Biochemist: The target is chicken prolyl 3-hydroxylase 1 (P3H1): SHLVCRTAIDEKQEGRSDNSHEVHVDNCILNAEALVCVKEPPAYTFRDYSAILYLNGDFEGGAFYFTELDAKTQTAEVQPQCGRAVGFSSGSENPHGVKAVTKGQRCAIALWFTL

The starting antibody Fv is: VH: QVQLQQSGPRLVRPSQTLSLTCAISGDSVSSNRAAWSWIRQSPSRGLEWLGRTYYRSKWYNDYAVSVKSRITVNPDTSRNQFTLQLNSVTPEDTALYYCAREYPEYWAFDIWGQGTLVTVSS VL: QSALTQPASVSGSPGQSITISCTGTSSDVGGYKYVSWYQQHPDKAPKVLLYEVSYEPSGVSSRFSGSKSGNTASLTISGLQAEDQADYHCSSYTSSKTYVFGGGTKLTVL

Predicted structure:
């Protein structure tokens, strides 16, 4: 099992419309055109569960969202809020991304768990 | 701070084996979060990915089709390094060789070695 | 195997914006969001500028931005500066579990 923390995007992202993190799957290699996610090394196939913990909420944009395997059809969205956590299984059922941060700085911790 | 330091001979004769070493500091060659690649650069072909080694419960290799029959990339856990062997070289293998850390979180090469210019000639 | 297509050279004047294209196939650029861009100054190793099409690692100027449409990824450099004069390379992951690079683009700042 591994615990990984990451610091969110700084002010240089302000005013941008492109995603802060493109849609991906945490334990397999997503091909959105072929609608498959290949769970093979060197992908992090050992990730079984994922979580994101927001450290602040004083920014605009930056919503965490889920999609179908096409990486386009949004199925759910979670608005950032200081102390809010999003937990999900790491597999192909949960493609996800982070929308553009249009103002301010987004800070979050990512966690991965192996059973 | 992760750093990659390359070493190896800079002149190799045709038909011999090109061997290069990449020493890793600040990370482990057996990290389950990284993969370790060799990339070469020449004026005629630009950057060319050659292959990689990585540890995920066991050791794996992936190689570019163009060199697959001649290439071996091996880890050395005791020295925390990895090596490139390219057999049966020709002058077409003359290039600037880089080792690089592949970060599969983003599927990109975030740390590069300093480069080793290898000339294949008689 | 398959190389990505980049223009051999582009040029611009200080303060202008320029765009460098990187065209592949559905088996690489089109199928994956794992496109990365590298800046290479003379006699230096390449340095990652962007990965996942548009993400900027810490220490990279916000003047670099990326996008992708279909089989083509693009790097845009705004507010062109003298130190941007360099070679630029794109890379993509492929369905064969390998990487391919573009041929490189020499940017001249006039």
């Amino acid at each position: 099992s591994h615990l990984v923390c990451r610091t969110a995007i700084d002010e240089k992202q302000e005013g941008r419309s492109d995603n802060s993190h493109e849609v991906h799957v945490d334990n397999c290699i997503l091909n959105a055109e072929a609608l498959v996610c290949v769970k093979e090394p060197p992908a992090y196939t050992f990730r079984d569960y994922s979580a994101i913990l927001y450290l602040n909420g004083d920014f605009e944009g930056g919503a965490f969202y889920f999609t179908e395997l096409d990486a386009k059809t949004q199925t759910a969205e979670v608005q950032p809020q200081c102390g809010r956590a999003v937990g999900f299984s790491s597999g192909s059922e949960n493609p996800h991304g982070v929308k553009a941060v249009t103002k301010g700085q987004r800070c979050a911790i990512a966690l991965w768990f192996t059973l | 701070q992760v750093q990659l330091q390359q070493s190896g001979p800079r002149l190799v004769r045709p038909s011999q084996t090109l061997s290069l070493t990449c020493a890793i500091s600040g990370d482990s060659v057996s990290s389950n979060r990284a993969a370790w690649s060799w990339i070469r650069q020449s004026p005629s072909r630009g950057l060319e990915w050659l292959g990689r080694t990585y540890y995920r419960s066991k050791w794996y290799n992936d190689y570019a089709v163009s060199v697959k029959s001649r290439i071996t990339v091996n880890p050395d856990t005791s020295r925390n390094q990895f090596t490139l062997q390219l057999n049966s070289v020709t002058p077409e293998d003359t290039a600037l060789y880089y080792c690089a850390r592949e970060y599969p979180e983003y599927w990109a090469f975030d740390i590069w070695g300093q480069g080793t210019l290898v000339t294949v000639s008689s | 195997q398959s190389a990505l297509t980049q223009p051999a050279s582009v040029s611009g004047s200080p303060g202008q914006s320029i765009t460098i294209s990187c065209t592949g196939t559905s088996s690489d650029v089109g199928g994956y969001k794992y496109v990365s861009w590298y800046q290479q100054h003379p006699d230096k190793a390449p340095k990652v500028l962007l990965y996942e099409v548009s993400y900027e690692p810490s220490g990279v100027s916000s003047r670099f931005s990326g996008s992708k449409s279909g089989n083509t990824a693009s790097l845009t450099i705004s507010g062109l500066q003298a130190e941007d004069q360099a070679d630029y390379h794109c890379s993509s992951y492929t369905s064969s579990k390998t990487y391919v690079f573009g041929g490189g683009t020499k940017l001249t700042v006039l």

Structural biologist: Every structure and binding change here is a computed prediction, unconfirmed by measurement.

Biochemist: Numbering each chain sequentially, take heavy-chain E105F with light-chain S54R. Glu105 contacts target Tyr44 and salt-bridges target Arg47, while Ser54 hydrogen-bonds to target Asp18. Is this mutant an improvement or a regression?

Structural biologist: A predicted regression, so the starting design remains the baseline. Phe105 keeps Tyr44 but loses the salt bridge, and Arg54 replaces light-chain Lys33 in pairing with target Glu22. Either change in charge pairing could be responsible.

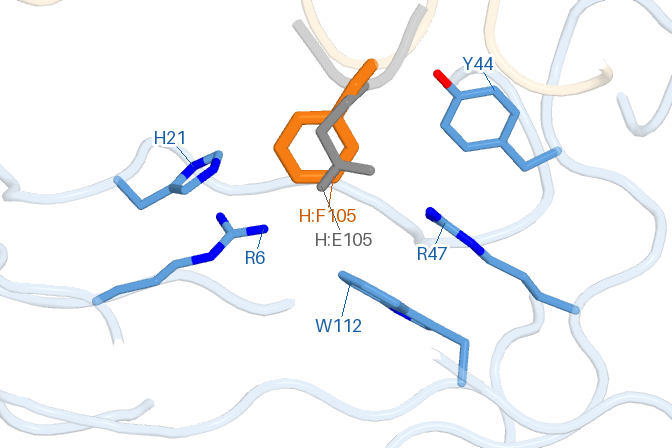
Heavy-chain E105F near target Tyr44 and Arg47, with the old side chain gray, the new one orange and target residues blue. Each close-up shows one of several predicted models, with close polar atoms joined by dashes; the text counts only contacts that most of the models share.

Biochemist: Heavy-chain Arg52 rests against target Pro42, and light-chain Pro57 has no stable contact. Do heavy-chain R52M and light-chain P57D compromise binding?

Structural biologist: Yes, severely, in the prediction. The mutant cannot be placed reliably on the target, so contacts offer no explanation.

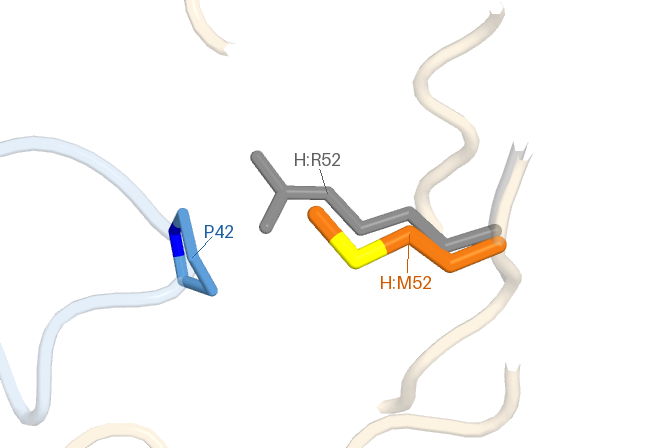
Heavy-chain R52M with target Pro42.

Biochemist: How would binding shift with heavy-chain N32H and light-chain K33N? Asn32 touches target Phe46, and Lys33 salt-bridges target Glu22.

Structural biologist: It is predicted to strengthen, making this the baseline. His32 still touches Phe46. Asn33 stays against Glu22 but trades the salt bridge for a hydrogen bond to target Val23's backbone. A short polar side chain may fit better there, though neither mutation is tested alone.

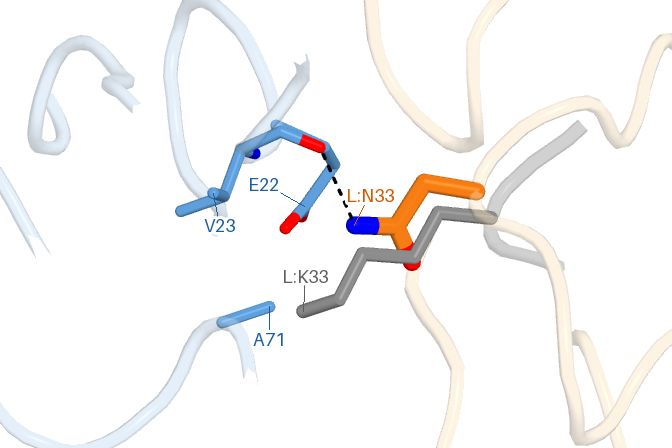
Light-chain K33N with target Glu22 and Val23.

Biochemist: Heavy-chain His32 meets target Phe46, Arg52 meets target Pro42, and Pro104 meets target Pro42 and Tyr44. True or false: heavy-chain H32V, R52L and P104F together would outperform the baseline.

Structural biologist: False, predicted binding is far weaker. Val32 only grazes Tyr44, Leu52 loses stable contact, and Phe104 keeps just Pro42. Together they probably spoil the close fit around that proline and the nearby aromatic rings.

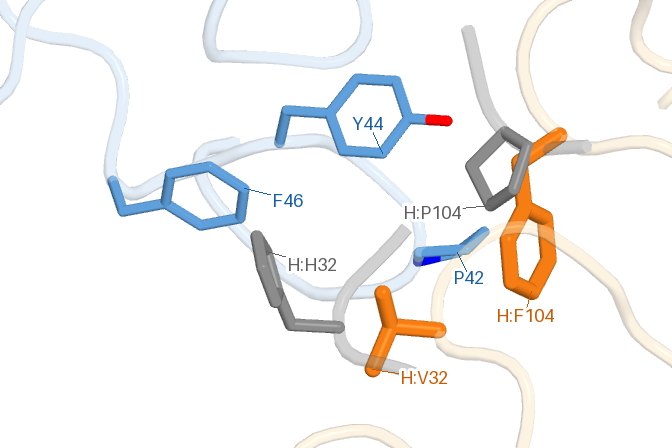
Heavy-chain P104F and H32V with target Pro42, Tyr44 and Phe46.

Biochemist: Is heavy-chain H32N with light-chain Y34R worth synthesizing for tighter binding? His32 lies against target Phe46, and Tyr34 against target Ile29.

Structural biologist: No, it is expected to bind worse. Asn32 merely brushes target Tyr44 and Phe46, while Arg34 leaves Ile29 and scarcely reaches target His24 and Val25. Replacing an aromatic ring with a charge beside hydrophobic Ile29 is a plausible cost.

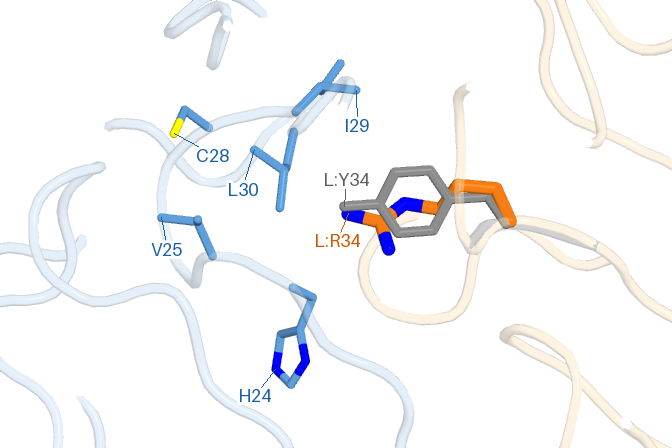
Light-chain Y34R with target His24, Val25 and Ile29.

Biochemist: Consider heavy-chain H32N, R33W and Y103W. His32 touches target Phe46, Arg33 bonds through its backbone to target Tyr44 and sits near target Arg47, and Tyr103 grazes Tyr44. Improvement or regression?

Structural biologist: A slight predicted improvement, and all three enter the baseline. Trp33 keeps the backbone bond and lies against Tyr44 and Phe46, while Asn32 and Trp103 make only marginal contact. The added packing or relief of repulsion between the arginines may help, but the mutations cannot be separated.

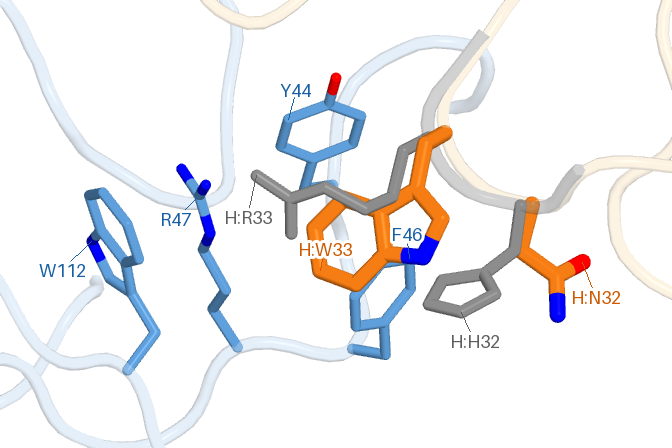
Heavy-chain R33W and H32N with target Tyr44, Phe46 and Arg47.

Biochemist: Does heavy-chain W33R with light-chain E52Y compromise binding? Trp33 covers target Tyr44 and Phe46, and Glu52 hydrogen-bonds to target His24.

Structural biologist: Yes, modelled binding falls sharply. The antibody docks differently, with Arg33 lacking a stable contact and Tyr52 against target Ala34 and Val36. Restoring positive charge near target Arg47, losing the histidine bond, or both may unsettle the original arrangement.

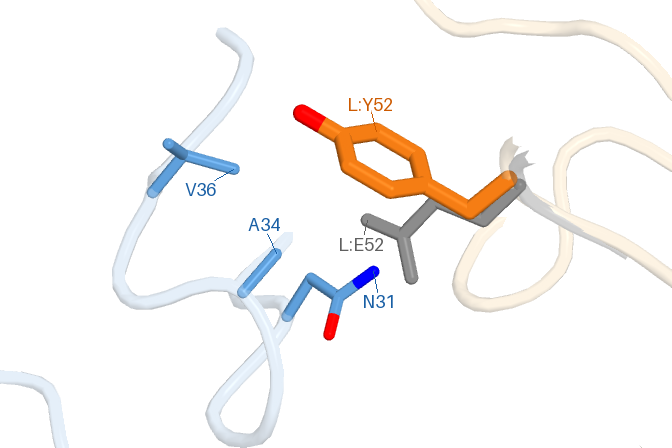
Light-chain E52Y with target Asn31, Ala34 and Val36, the old binder overlaid on the new pose.

Biochemist: How would binding shift with heavy-chain W33Y and light-chain V29I? Trp33 has those same aromatic partners, and Val29 has no lasting target contact.

Structural biologist: No shift is predicted, so the baseline stays. Tyr33 preserves the backbone bond and the packing against target Tyr44 and Phe46, and Ile29 remains uninvolved. One aromatic ring apparently substitutes for another.

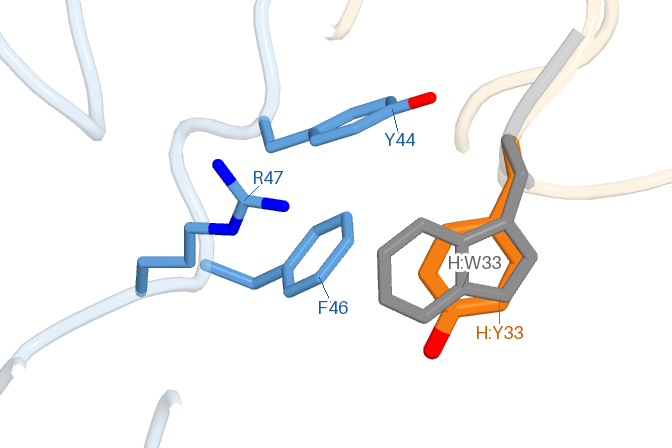
Heavy-chain W33Y with target Tyr44, Phe46 and Arg47.

Biochemist: Heavy-chain Ala34 makes no consistent target contact. True or false: A34Y would outperform the baseline.

Structural biologist: True, it is predicted to bind better and is carried forward. Tyr34 has no consistent contact either, but heavy-chain Trp103 now meets target His2. The larger side chain may brace the neighbouring loops, an indirect effect the contacts cannot establish.

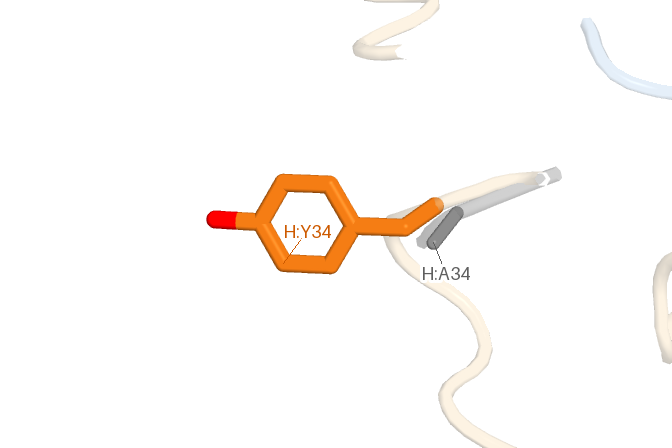
Heavy-chain A34Y, with no target residue close enough to draw.

Biochemist: Is a mutant with heavy-chain V29I and W33E plus light-chain V29I worth synthesizing for tighter binding? Neither valine engages the target, while Trp33 rests on target Tyr44 and Phe46.

Structural biologist: Probably not; computed binding looks unchanged, and the baseline stands. Neither isoleucine gains a contact. Glu33 loses Phe46 but keeps Tyr44 and hydrogen-bonds to target His2, which may compensate.

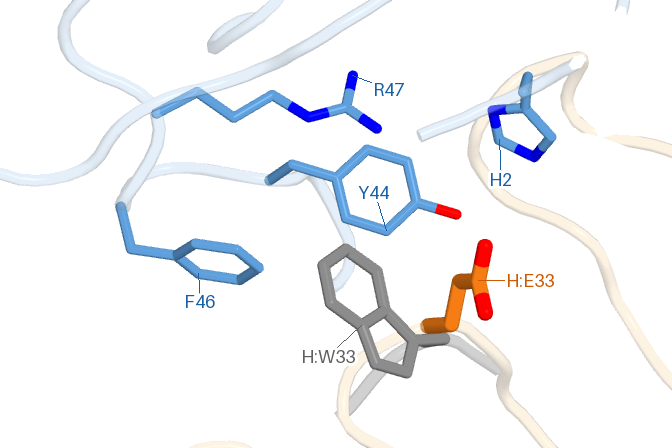
Heavy-chain W33E with target His2, Tyr44 and Phe46.

Biochemist: Heavy-chain W33S removes that same ring from target Tyr44 and Phe46, and heavy-chain I111Y replaces a residue without stable contacts. Together, are they an improvement or a regression?

Structural biologist: Neither; the prediction is on par, and they are not kept. Ser33 retains only the backbone bond to Tyr44, and Tyr111 finds no partner. This suggests the tryptophan's packing is dispensable.

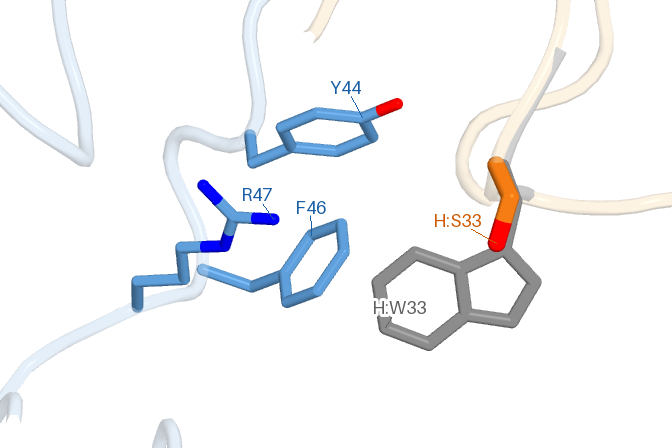
Heavy-chain W33S with target Tyr44, Phe46 and Arg47.

Biochemist: Does heavy-chain W33Y with light-chain V29I and V53T compromise binding? Trp33 contacts target Tyr44 and Phe46, Val29 has no regular partner, and Val53 touches target Glu22.

Structural biologist: No, it is predicted to match the baseline, which stays. Tyr33 keeps the tryptophan's contacts, Ile29 adds none, and Thr53 leaves Glu22 to skim target Val4. The valine's contact seems to matter little.

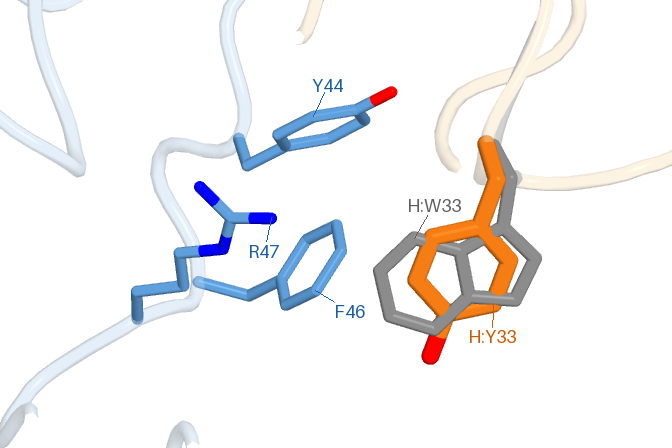
Heavy-chain W33Y beside target Tyr44, Phe46 and Arg47.

Biochemist: How would binding shift with heavy-chain W33D and light-chain S54D? Trp33 sits as before, while Ser54 hydrogen-bonds to target Asn19's backbone and, through its own backbone, to target Arg6.

Structural biologist: It is expected to stay level, leaving the baseline unchanged. Asp33 keeps just the backbone bond to target Tyr44. Asp54 keeps both bonds and presses against target Asp18 and Asn19, but brings negative charge near target Asp18 and Glu22. The preserved bonds may explain the tolerance.

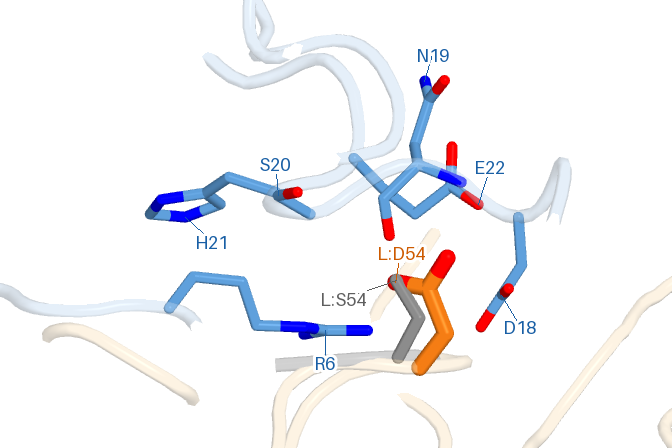
Light-chain S54D with target Arg6, Asp18, Asn19 and Glu22.

Biochemist: Light-chain Asn33 touches target Glu22 and bonds to target Val23's backbone. True or false: N33Y would outperform the baseline.

Structural biologist: False, the prediction is that it probably underperforms. Tyr33 contacts target Glu22 and Ala71 but loses the Val23 bond, suggesting that extra bulk does not replace that polar interaction.

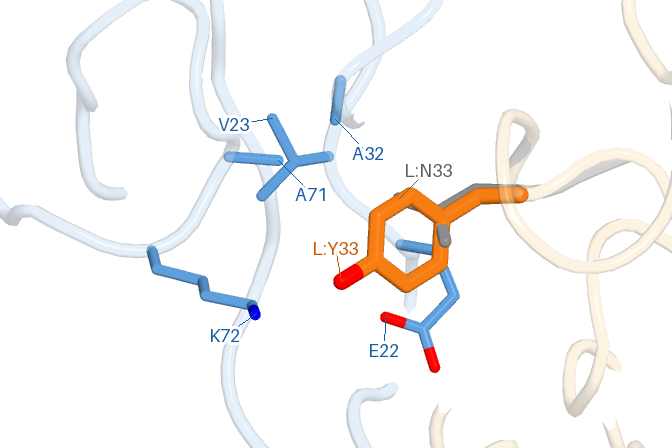
Light-chain N33Y with target Glu22, Val23 and Ala71.

Biochemist: Which design comes out best overall?

Structural biologist: The one carrying heavy-chain R33W, A34Y and Y103W with light-chain K33N. Its interface is confidently modelled, and it is predicted to bind far better than the start: VH: QVQLQQSGPRLVRPSQTLSLTCAISGDSVSSNWYAWSWIRQSPSRGLEWLGRTYYRSKWYNDYAVSVKSRITVNPDTSRNQFTLQLNSVTPEDTALYYCAREWPEYWAFDIWGQGTLVTVSS VL: QSALTQPASVSGSPGQSITISCTGTSSDVGGYNYVSWYQQHPDKAPKVLLYEVSYEPSGVSSRFSGSKSGNTASLTISGLQAEDQADYHCSSYTSSKTYVFGGGTKLTVL

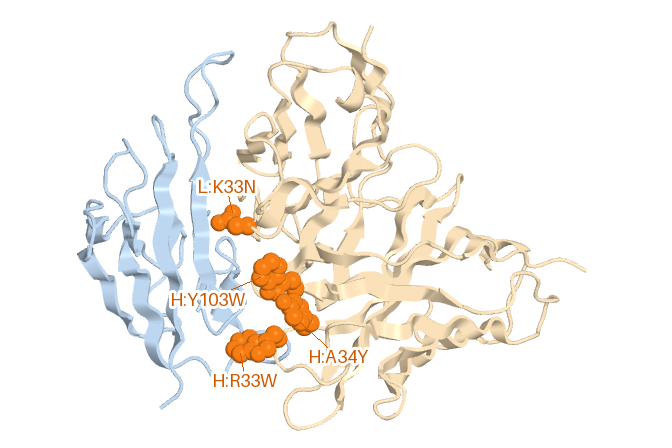
The final complex, with the target pale blue, the binder pale orange and side chains that differ from the start as orange spheres.

Biochemist: What does this target want from a binder?

Structural biologist: The predictions favor close packing over target Pro41, Pro42 and Tyr44, supplied by heavy-chain Arg52, Tyr54, Arg56, Tyr60 and Pro104, with acidic heavy-chain Glu105 facing target Arg47. Aromatic rings surround target Ile29: heavy-chain Trp107 and light-chain Tyr32, Tyr34 and Tyr93.

The light chain also supplies polar partners: Asn33 for target Val23's backbone, Glu52 for target His21 and His24, Glu56 for target Arg16, and Lys97 for target Glu40. Heavy-chain position 34 favors tyrosine over alanine, apparently indirectly. Heavy-chain position 33 bonds through its backbone and accepts aromatic, acidic or small polar side chains.

The predictions argue against arginine at heavy-chain 33 or light-chain 34, and against replacing heavy-chain Arg52, Pro104 or Glu105 or light-chain Glu52, though those warnings all rest on combined mutations. Tyrosine at light-chain 33 is probably best avoided too.